The target is 2-amino-4-hydroxy-6-hydroxymethyldihydropteridine diphosphokinase from Chloroflexota: MIAYLSIGTNTNHRANIEAALNLLRQQVTVTAVSDIHEFADHRGGALVYWNLAVAIETDLTQEALKRDVLRQIERTLGRDRSSELVTIDLDIVMFDGKSTPDIELDHVAIPLAEIMPSS

The starting binder is a 118-residue nanobody: QVKLEESGGGLVQAGGSLRLSCAASGRTDGLFAMGWFRQTPGKERELVAAINLRRGSTHYADSVKGRFTISRDNAKSTVYLQMNSLKPEDTAVYYCAALDVETVSLYWGPGTQVTVSS

The site centres on a helical stretch of the target, where nonpolar I103, A109, I110, L112 and A113 lie among acidic E104, D106 and E114. The loop from M116 to S119 follows, and strands contribute H37, F39 and M94. Numbering is sequential along each chain, not by an antibody scheme. All structures and outcomes here are computed predictions, untested by experiment.

## Mutant 1: F32L

Binder F32, in CDR1, has no contacts we can assign, because the starting nanobody cannot be placed reliably. Against that start, the F32L variant wins on predicted affinity by a wide margin and becomes the running best. L32 sits against target I103, E104 and A109, where a smaller, branched side chain probably fits more easily than a ring.

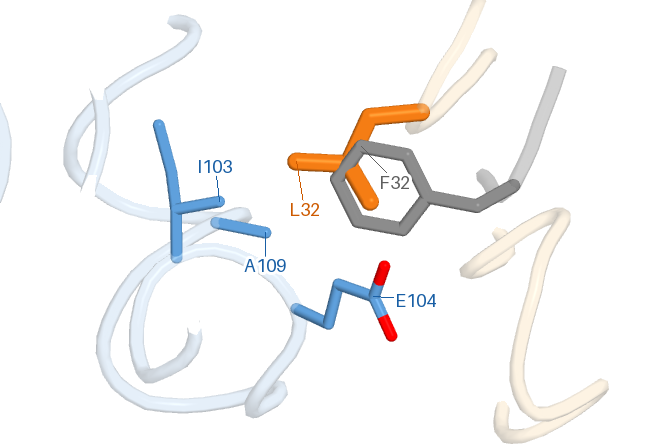
F32L is shown with the old side chain in gray, the new one in orange, and target I103, E104 and A109 in blue. Each close-up shows one of several predicted models, with close polar atoms joined by dashes; the description keeps to bonds found in a majority of the models.

## Mutant 2: L99F

Binder L99, in CDR3, rests on target A113 and M116. Next to the running best, the L99F variant is predicted to bind better, and it is kept. The ring retains those partners and adds target L112. Fuller coverage of this nonpolar patch seems to outweigh contacts lost by binder V101, V104 and L106.

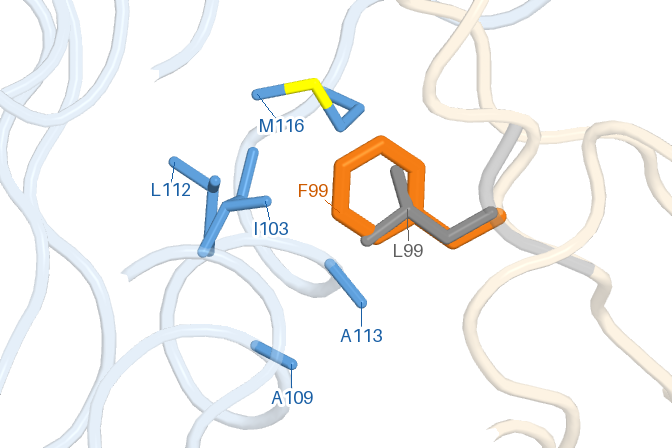
L99F is shown with target I103, A109, L112, A113 and M116.

## Mutant 3: L32F/Y107D

Binder L32 touches target I103, E104 and A109, while Y107 in CDR3 leans on target S119. Given L32F/Y107D, predicted binding drops sharply, and the pair is discarded. D107 hydrogen-bonds to S119, but F32 misses I103, and binder R54 and R55 lose packing against target E104 and L105. The first mutant makes the phenylalanine a likely culprit, though the aspartate may contribute.

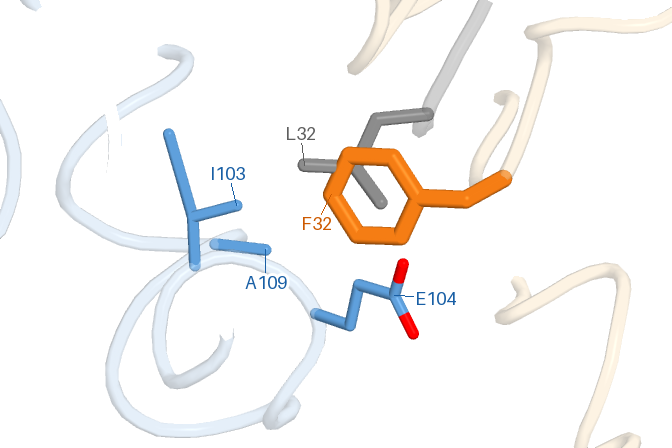
L32F is shown with target I103, E104 and A109.

## Mutant 4: Y107Q

Binder Y107, lying against target S119, is now replaced on its own. Here Y107Q keeps modelled binding about steady, so tyrosine stays. The glutamine hydrogen-bonds to S119, and binder S105 and W108 gain contacts with the same loop. An aromatic ring appears dispensable at this polar spot.

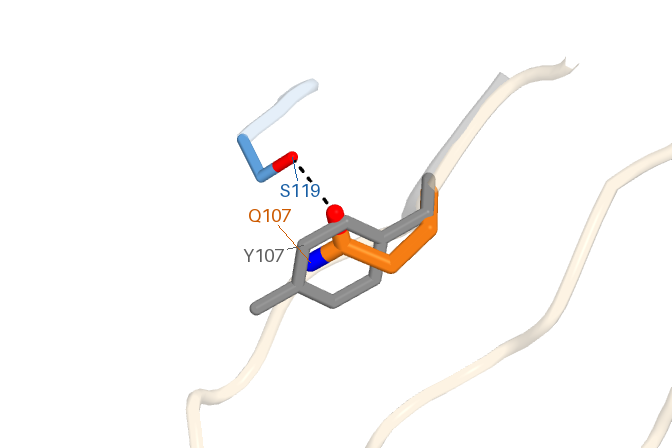
Y107Q is shown beside target S119.

## Mutant 5: L31F

Binder L31, in CDR1, has no persistent contact with the target. In the L31F variant, the binder's predicted hold is stronger, and the replacement is carried forward. F31 has no lasting partner on the target either, so the contacts do not explain the gain. An effect on the shape of CDR1 is possible.

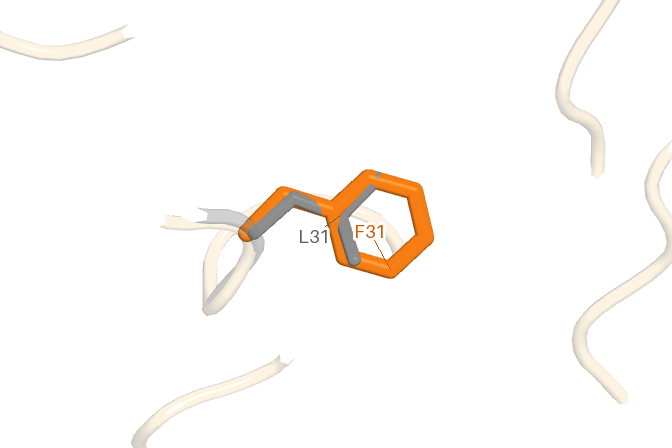
L31F is shown with no target residue near enough to draw.

## Mutant 6: L106M

Binder L106, in CDR3, makes main-chain hydrogen bonds with the backbone of target P117 and S119. If L106M is applied, binding is expected to stay roughly flat, and the running best keeps leucine. Methionine preserves those bonds and reaches target A113 and M116 to no evident benefit. The backbone pairing may matter more than the extra packing.

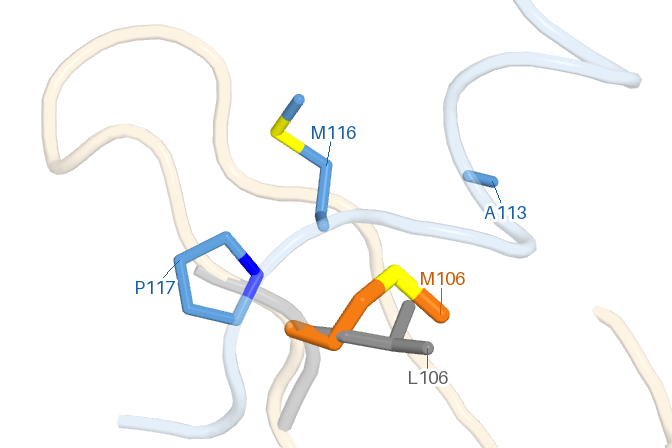
L106M is shown with target A113, M116 and P117.

## Mutant 7: N52V

Binder N52, in CDR2, hydrogen-bonds to target D106 and the backbone of target E104. Against the running best, the N52V variant roughly ties on predicted affinity and is not adopted. Valine lies against target D106 and I110, while binder S57 also trades its hydrogen bond to D106 for simple contact. New packing plausibly offsets the lost polar bonds.

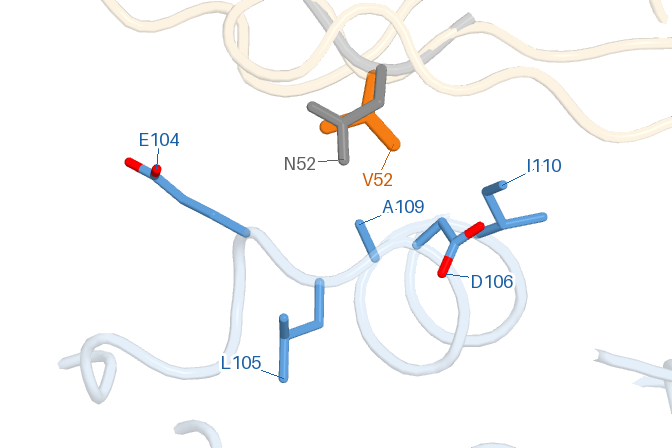
N52V is shown with target E104, L105, D106, A109 and I110.

## Mutant 8: V104F/L106M

In CDR3, V104 touches target Y4 and M94, and L106 pairs with the backbone of target P117 and S119. Next to the running best, the V104F/L106M variant is computed to bind better, and both replacements are kept. F104 adds target I103, L112, M116 and P117, while M106 again reaches target A113 and M116. Since L106M alone is neutral, the gain probably comes from the ring's wider nonpolar reach, perhaps helped by the methionine.

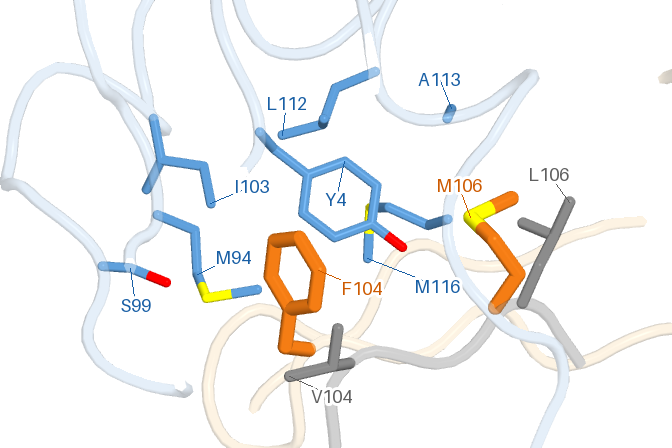
V104F/L106M is shown with target Y4, M94, S99, I103, L112, A113 and M116.

## Mutant 9: D29S

Binder D29, in CDR1, has no regular partner on the target. Given D29S, predicted binding stays about level, so aspartate remains. Serine finds no partner either, and although the contacts of binder F104 shift, the charge at position 29 seems to matter little.

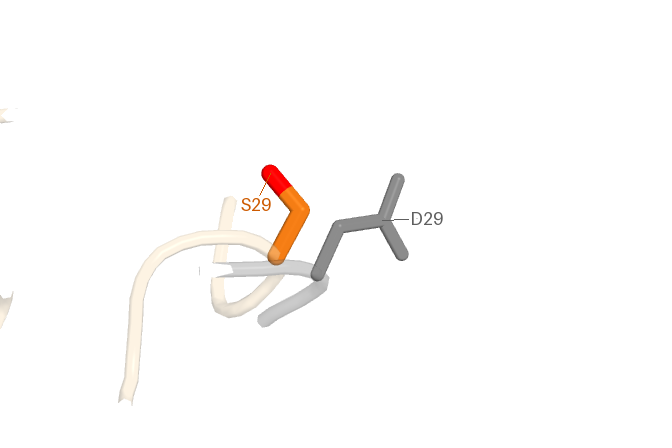
D29S is shown with no target residue within drawing range.

## Mutant 10: A33V/M34V/F104S

Binder A33 and M34, in CDR1, make no consistent target contact, whereas binder F104 spreads across target Y4, M94, I103, L112, M116 and P117. Here A33V/M34V/F104S raises predicted binding, and all three are carried forward.

Binder S104 retains only M94, and V34 stays off the target, but V33 now meets target A109 and A113. Binder L32 regains target I103 and A109, lost in mutant 8, and framework L47 reaches target E114. Closer seating on the helical stretch may more than repay the loss of the ring, but no single replacement can be credited.

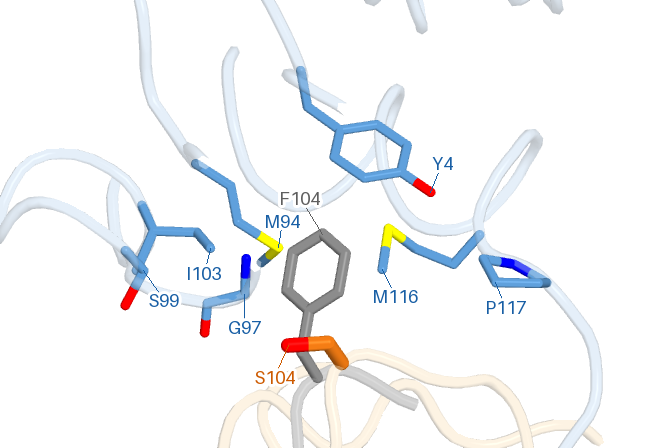
F104S is shown with target Y4, M94, G97, S99, I103, M116 and P117.

## Mutant 11: A50R

Binder A50, in CDR2, sits against target I110. In the A50R variant, the modelled hold on the target is much weaker, so alanine stays. Arginine still touches I110, but framework F37 and L47 both lose target E114. A long, charged side chain probably crowds a closely fitted part of the interface.

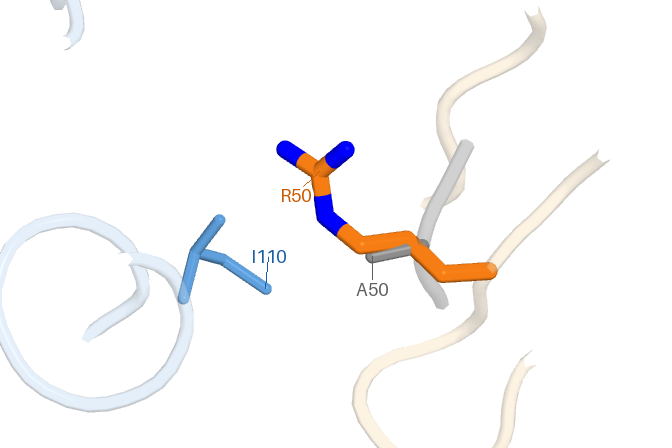
A50R is shown beside target I110.

## Mutant 12: A50K

The same binder alanine, on target I110, now becomes lysine. If A50K is applied, binding is expected to go down steeply, and the running best stands. Lysine contacts I110, hydrogen-bonds to its backbone and forms a salt bridge with target E114. Yet binder F37 and L47 again lose E114, and binder H59 loses its hydrogen bond to target H37. Complementary charge apparently cannot make up for excess bulk here.

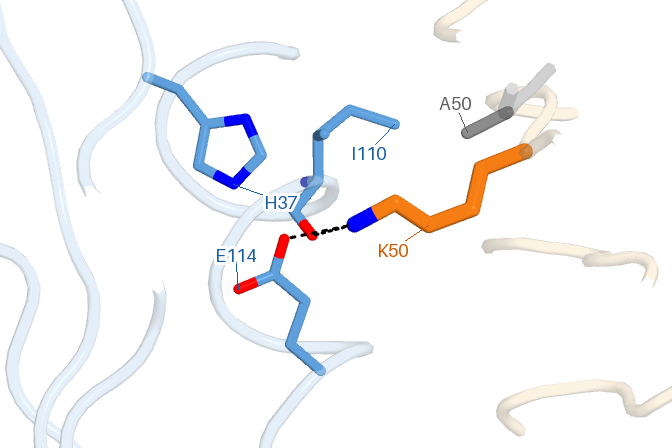
A50K is shown with target H37, I110 and E114.

## Mutant 13: F99I/S105E

In CDR3, F99 covers target I103, L112, A113 and M116, and S105 touches target S119. Against the running best, the F99I/S105E variant loses heavily on predicted affinity and is dropped. Isoleucine reaches only A113 and M116, while the glutamate still touches S119. Losing the ring is a plausible cause, consistent with mutant 2, but adding negative charge near an acidic site may also hurt.

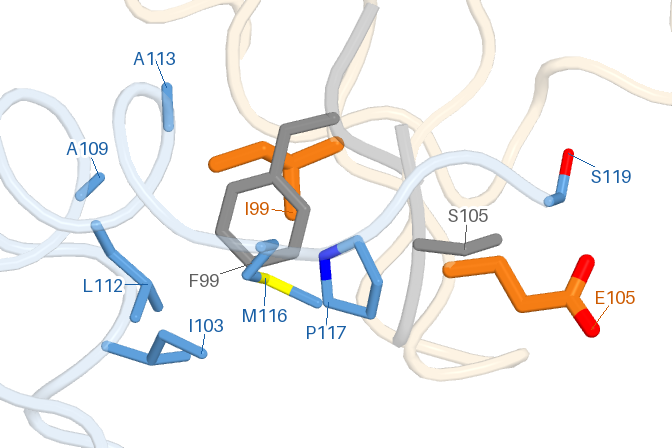
F99I/S105E is shown with target I103, A109, L112, A113, M116, P117 and S119.

## Mutant 14: S104L

Binder S104 touches only target M94. Next to the running best, the S104L variant is predicted to bind about equally well, and serine is retained. Leucine adds target G97, but binder L32 loses target I103 and binder V33 loses target A113. As with phenylalanine at this position, bulk seems to buy local contact at some expense to CDR1 packing.

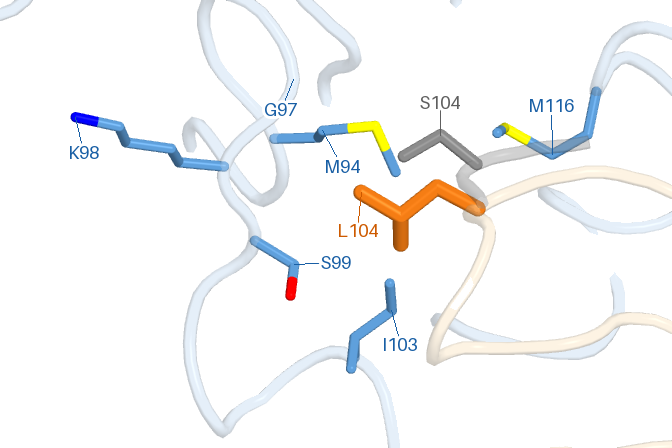
S104L is shown with target M94, G97, K98, S99, I103 and M116.

## Mutant 15: L32A/N52Y

Binder L32 lies on target I103, E104 and A109, and binder N52 hydrogen-bonds to target E104 and D106. Given L32A/N52Y, computed binding drops a long way, and neither replacement is kept. The nanobody can no longer be placed reliably, so there are no new contacts to read. Alanine may leave a gap and tyrosine may crowd the helix, but their effects cannot be separated.

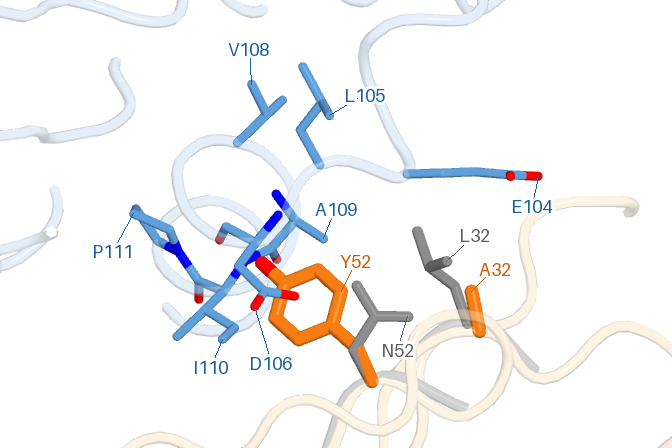
L32A/N52Y is laid onto the earlier design's pose, with target E104, L105, D106, V108, A109, I110 and P111.

## Mutant 16: M106L

Binder M106 rests on target A113 and M116 and pairs with the backbone of target P117 and S119. Here M106L keeps predicted binding essentially steady, and methionine stays. In this background leucine makes the same contacts, which again suggests that either side chain serves.

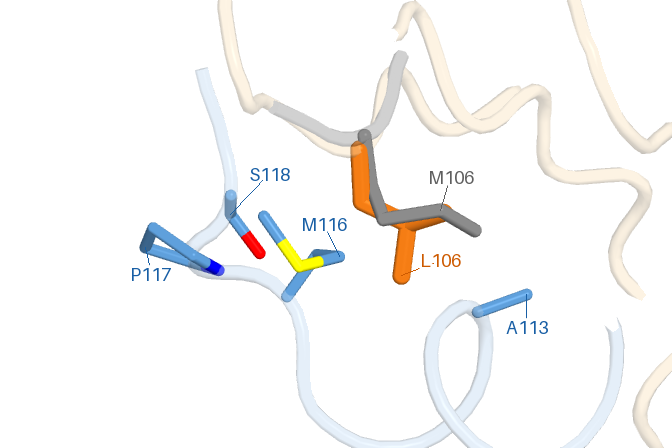
M106L is shown with target A113, M116, P117 and S118.

## Mutant 17: H59L

Binder H59, in CDR2, nestles against target H37, F39 and I110 and hydrogen-bonds to H37. In the H59L variant, the predicted hold is weaker, so histidine is retained. Leucine touches the same residues but cannot form the hydrogen bond, which likely accounts for the loss.

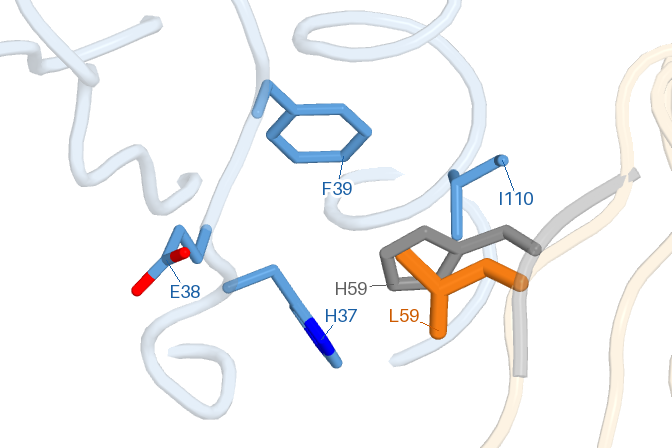
H59L is shown with target H37, E38, F39 and I110.

## Mutant 18: R55Q/M106Y/Y107F

Binder R55 touches target L105, binder Y107 touches target S119, and binder M106 combines backbone pairing with packing against target A113 and M116. If R55Q/M106Y/Y107F is applied, binding is expected to go down greatly, and the set is discarded.

Q55 only grazes target E104, L105 and D106, and binder F107 has no lasting contact. Binder Y106 keeps the packing and hydrogen-bonds to the backbone of A113, but the pairing with target P117 and S119 is gone, and binder F99 loses target L112 and A113. The tyrosine may wedge CDR3 away, although no mutant isolates it.

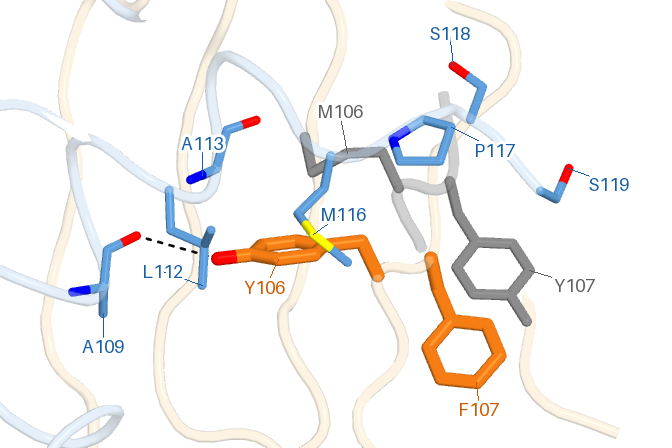
M106Y/Y107F is shown with target A109, L112, A113 and M116 through S119.

## Mutant 19: L32N

Binder L32, against target I103, E104 and A109, becomes a polar residue of similar size. Against the running best, the L32N variant loses on predicted affinity, so leucine stays. Asparagine hydrogen-bonds to the backbone of I103 but gives up the packing, and binder V33 loses target A109 and A113. The new bond probably cannot repay the lost nonpolar contact.

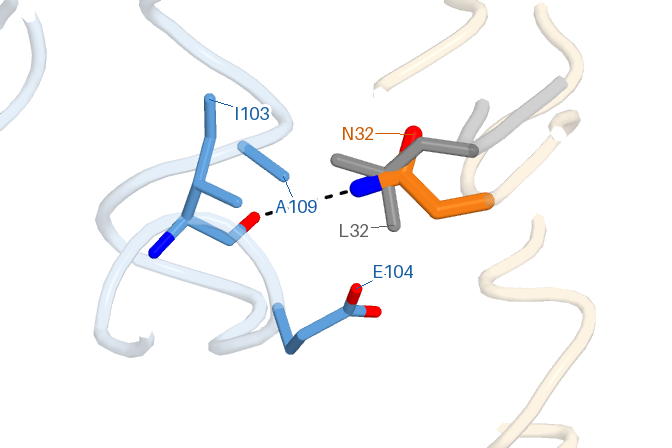
L32N is shown with target I103, E104 and A109.

## The resulting design

The best design overall is mutant 10, which carries L31F/F32L/A33V/M34V/L99F/V104S/L106M relative to the start and is predicted to bind far better.

Its sequence is: QVKLEESGGGLVQAGGSLRLSCAASGRTDGFLVVGWFRQTPGKERELVAAINLRRGSTHYADSVKGRFTISRDNAKSTVYLQMNSLKPEDTAVYYCAAFDVETSSMYWGPGTQVTVSS

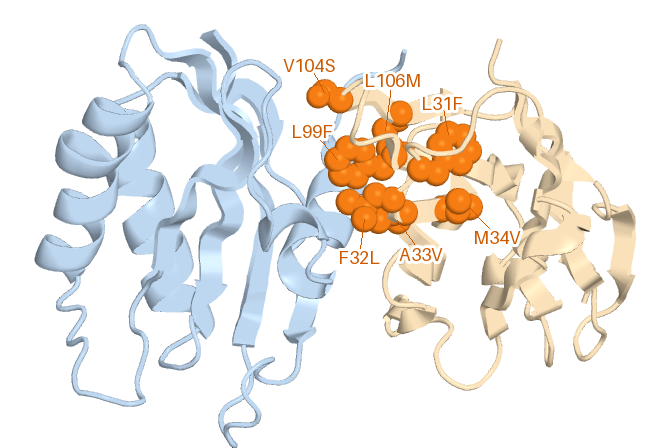
The whole final complex is shown with the target in pale blue, the binder in pale orange and the side chains that differ from the start as orange spheres.

## What this target wants

The predictions favor closely fitted nonpolar side chains over the target surface from I103 to M116. At binder position 32 that means leucine, ahead of bulkier phenylalanine or polar asparagine. At binder 99 it means phenylalanine, which reaches target L112 as well as A113 and M116. Binder V33 fits this picture, though it is never tested alone. Binder 50, facing target I110, is best left small, with framework F37 and L47 resting on target E114.

Around this core, the models favor binder H59 hydrogen-bonded to target H37, and leucine or methionine at binder 106 with its backbone paired to target P117 and S119. They tolerate serine at binder 29, valine at 52 and glutamine at 107, while the value of bulk at 104 seems to depend on the rest of the design.

The predictions argue against long basic residues at binder 50 and, less directly, against losing the ring at 99 or disturbing the backbone pairing at 106. A new hydrogen bond or salt bridge is no assurance of better predicted binding here, particularly when it costs the packing around it.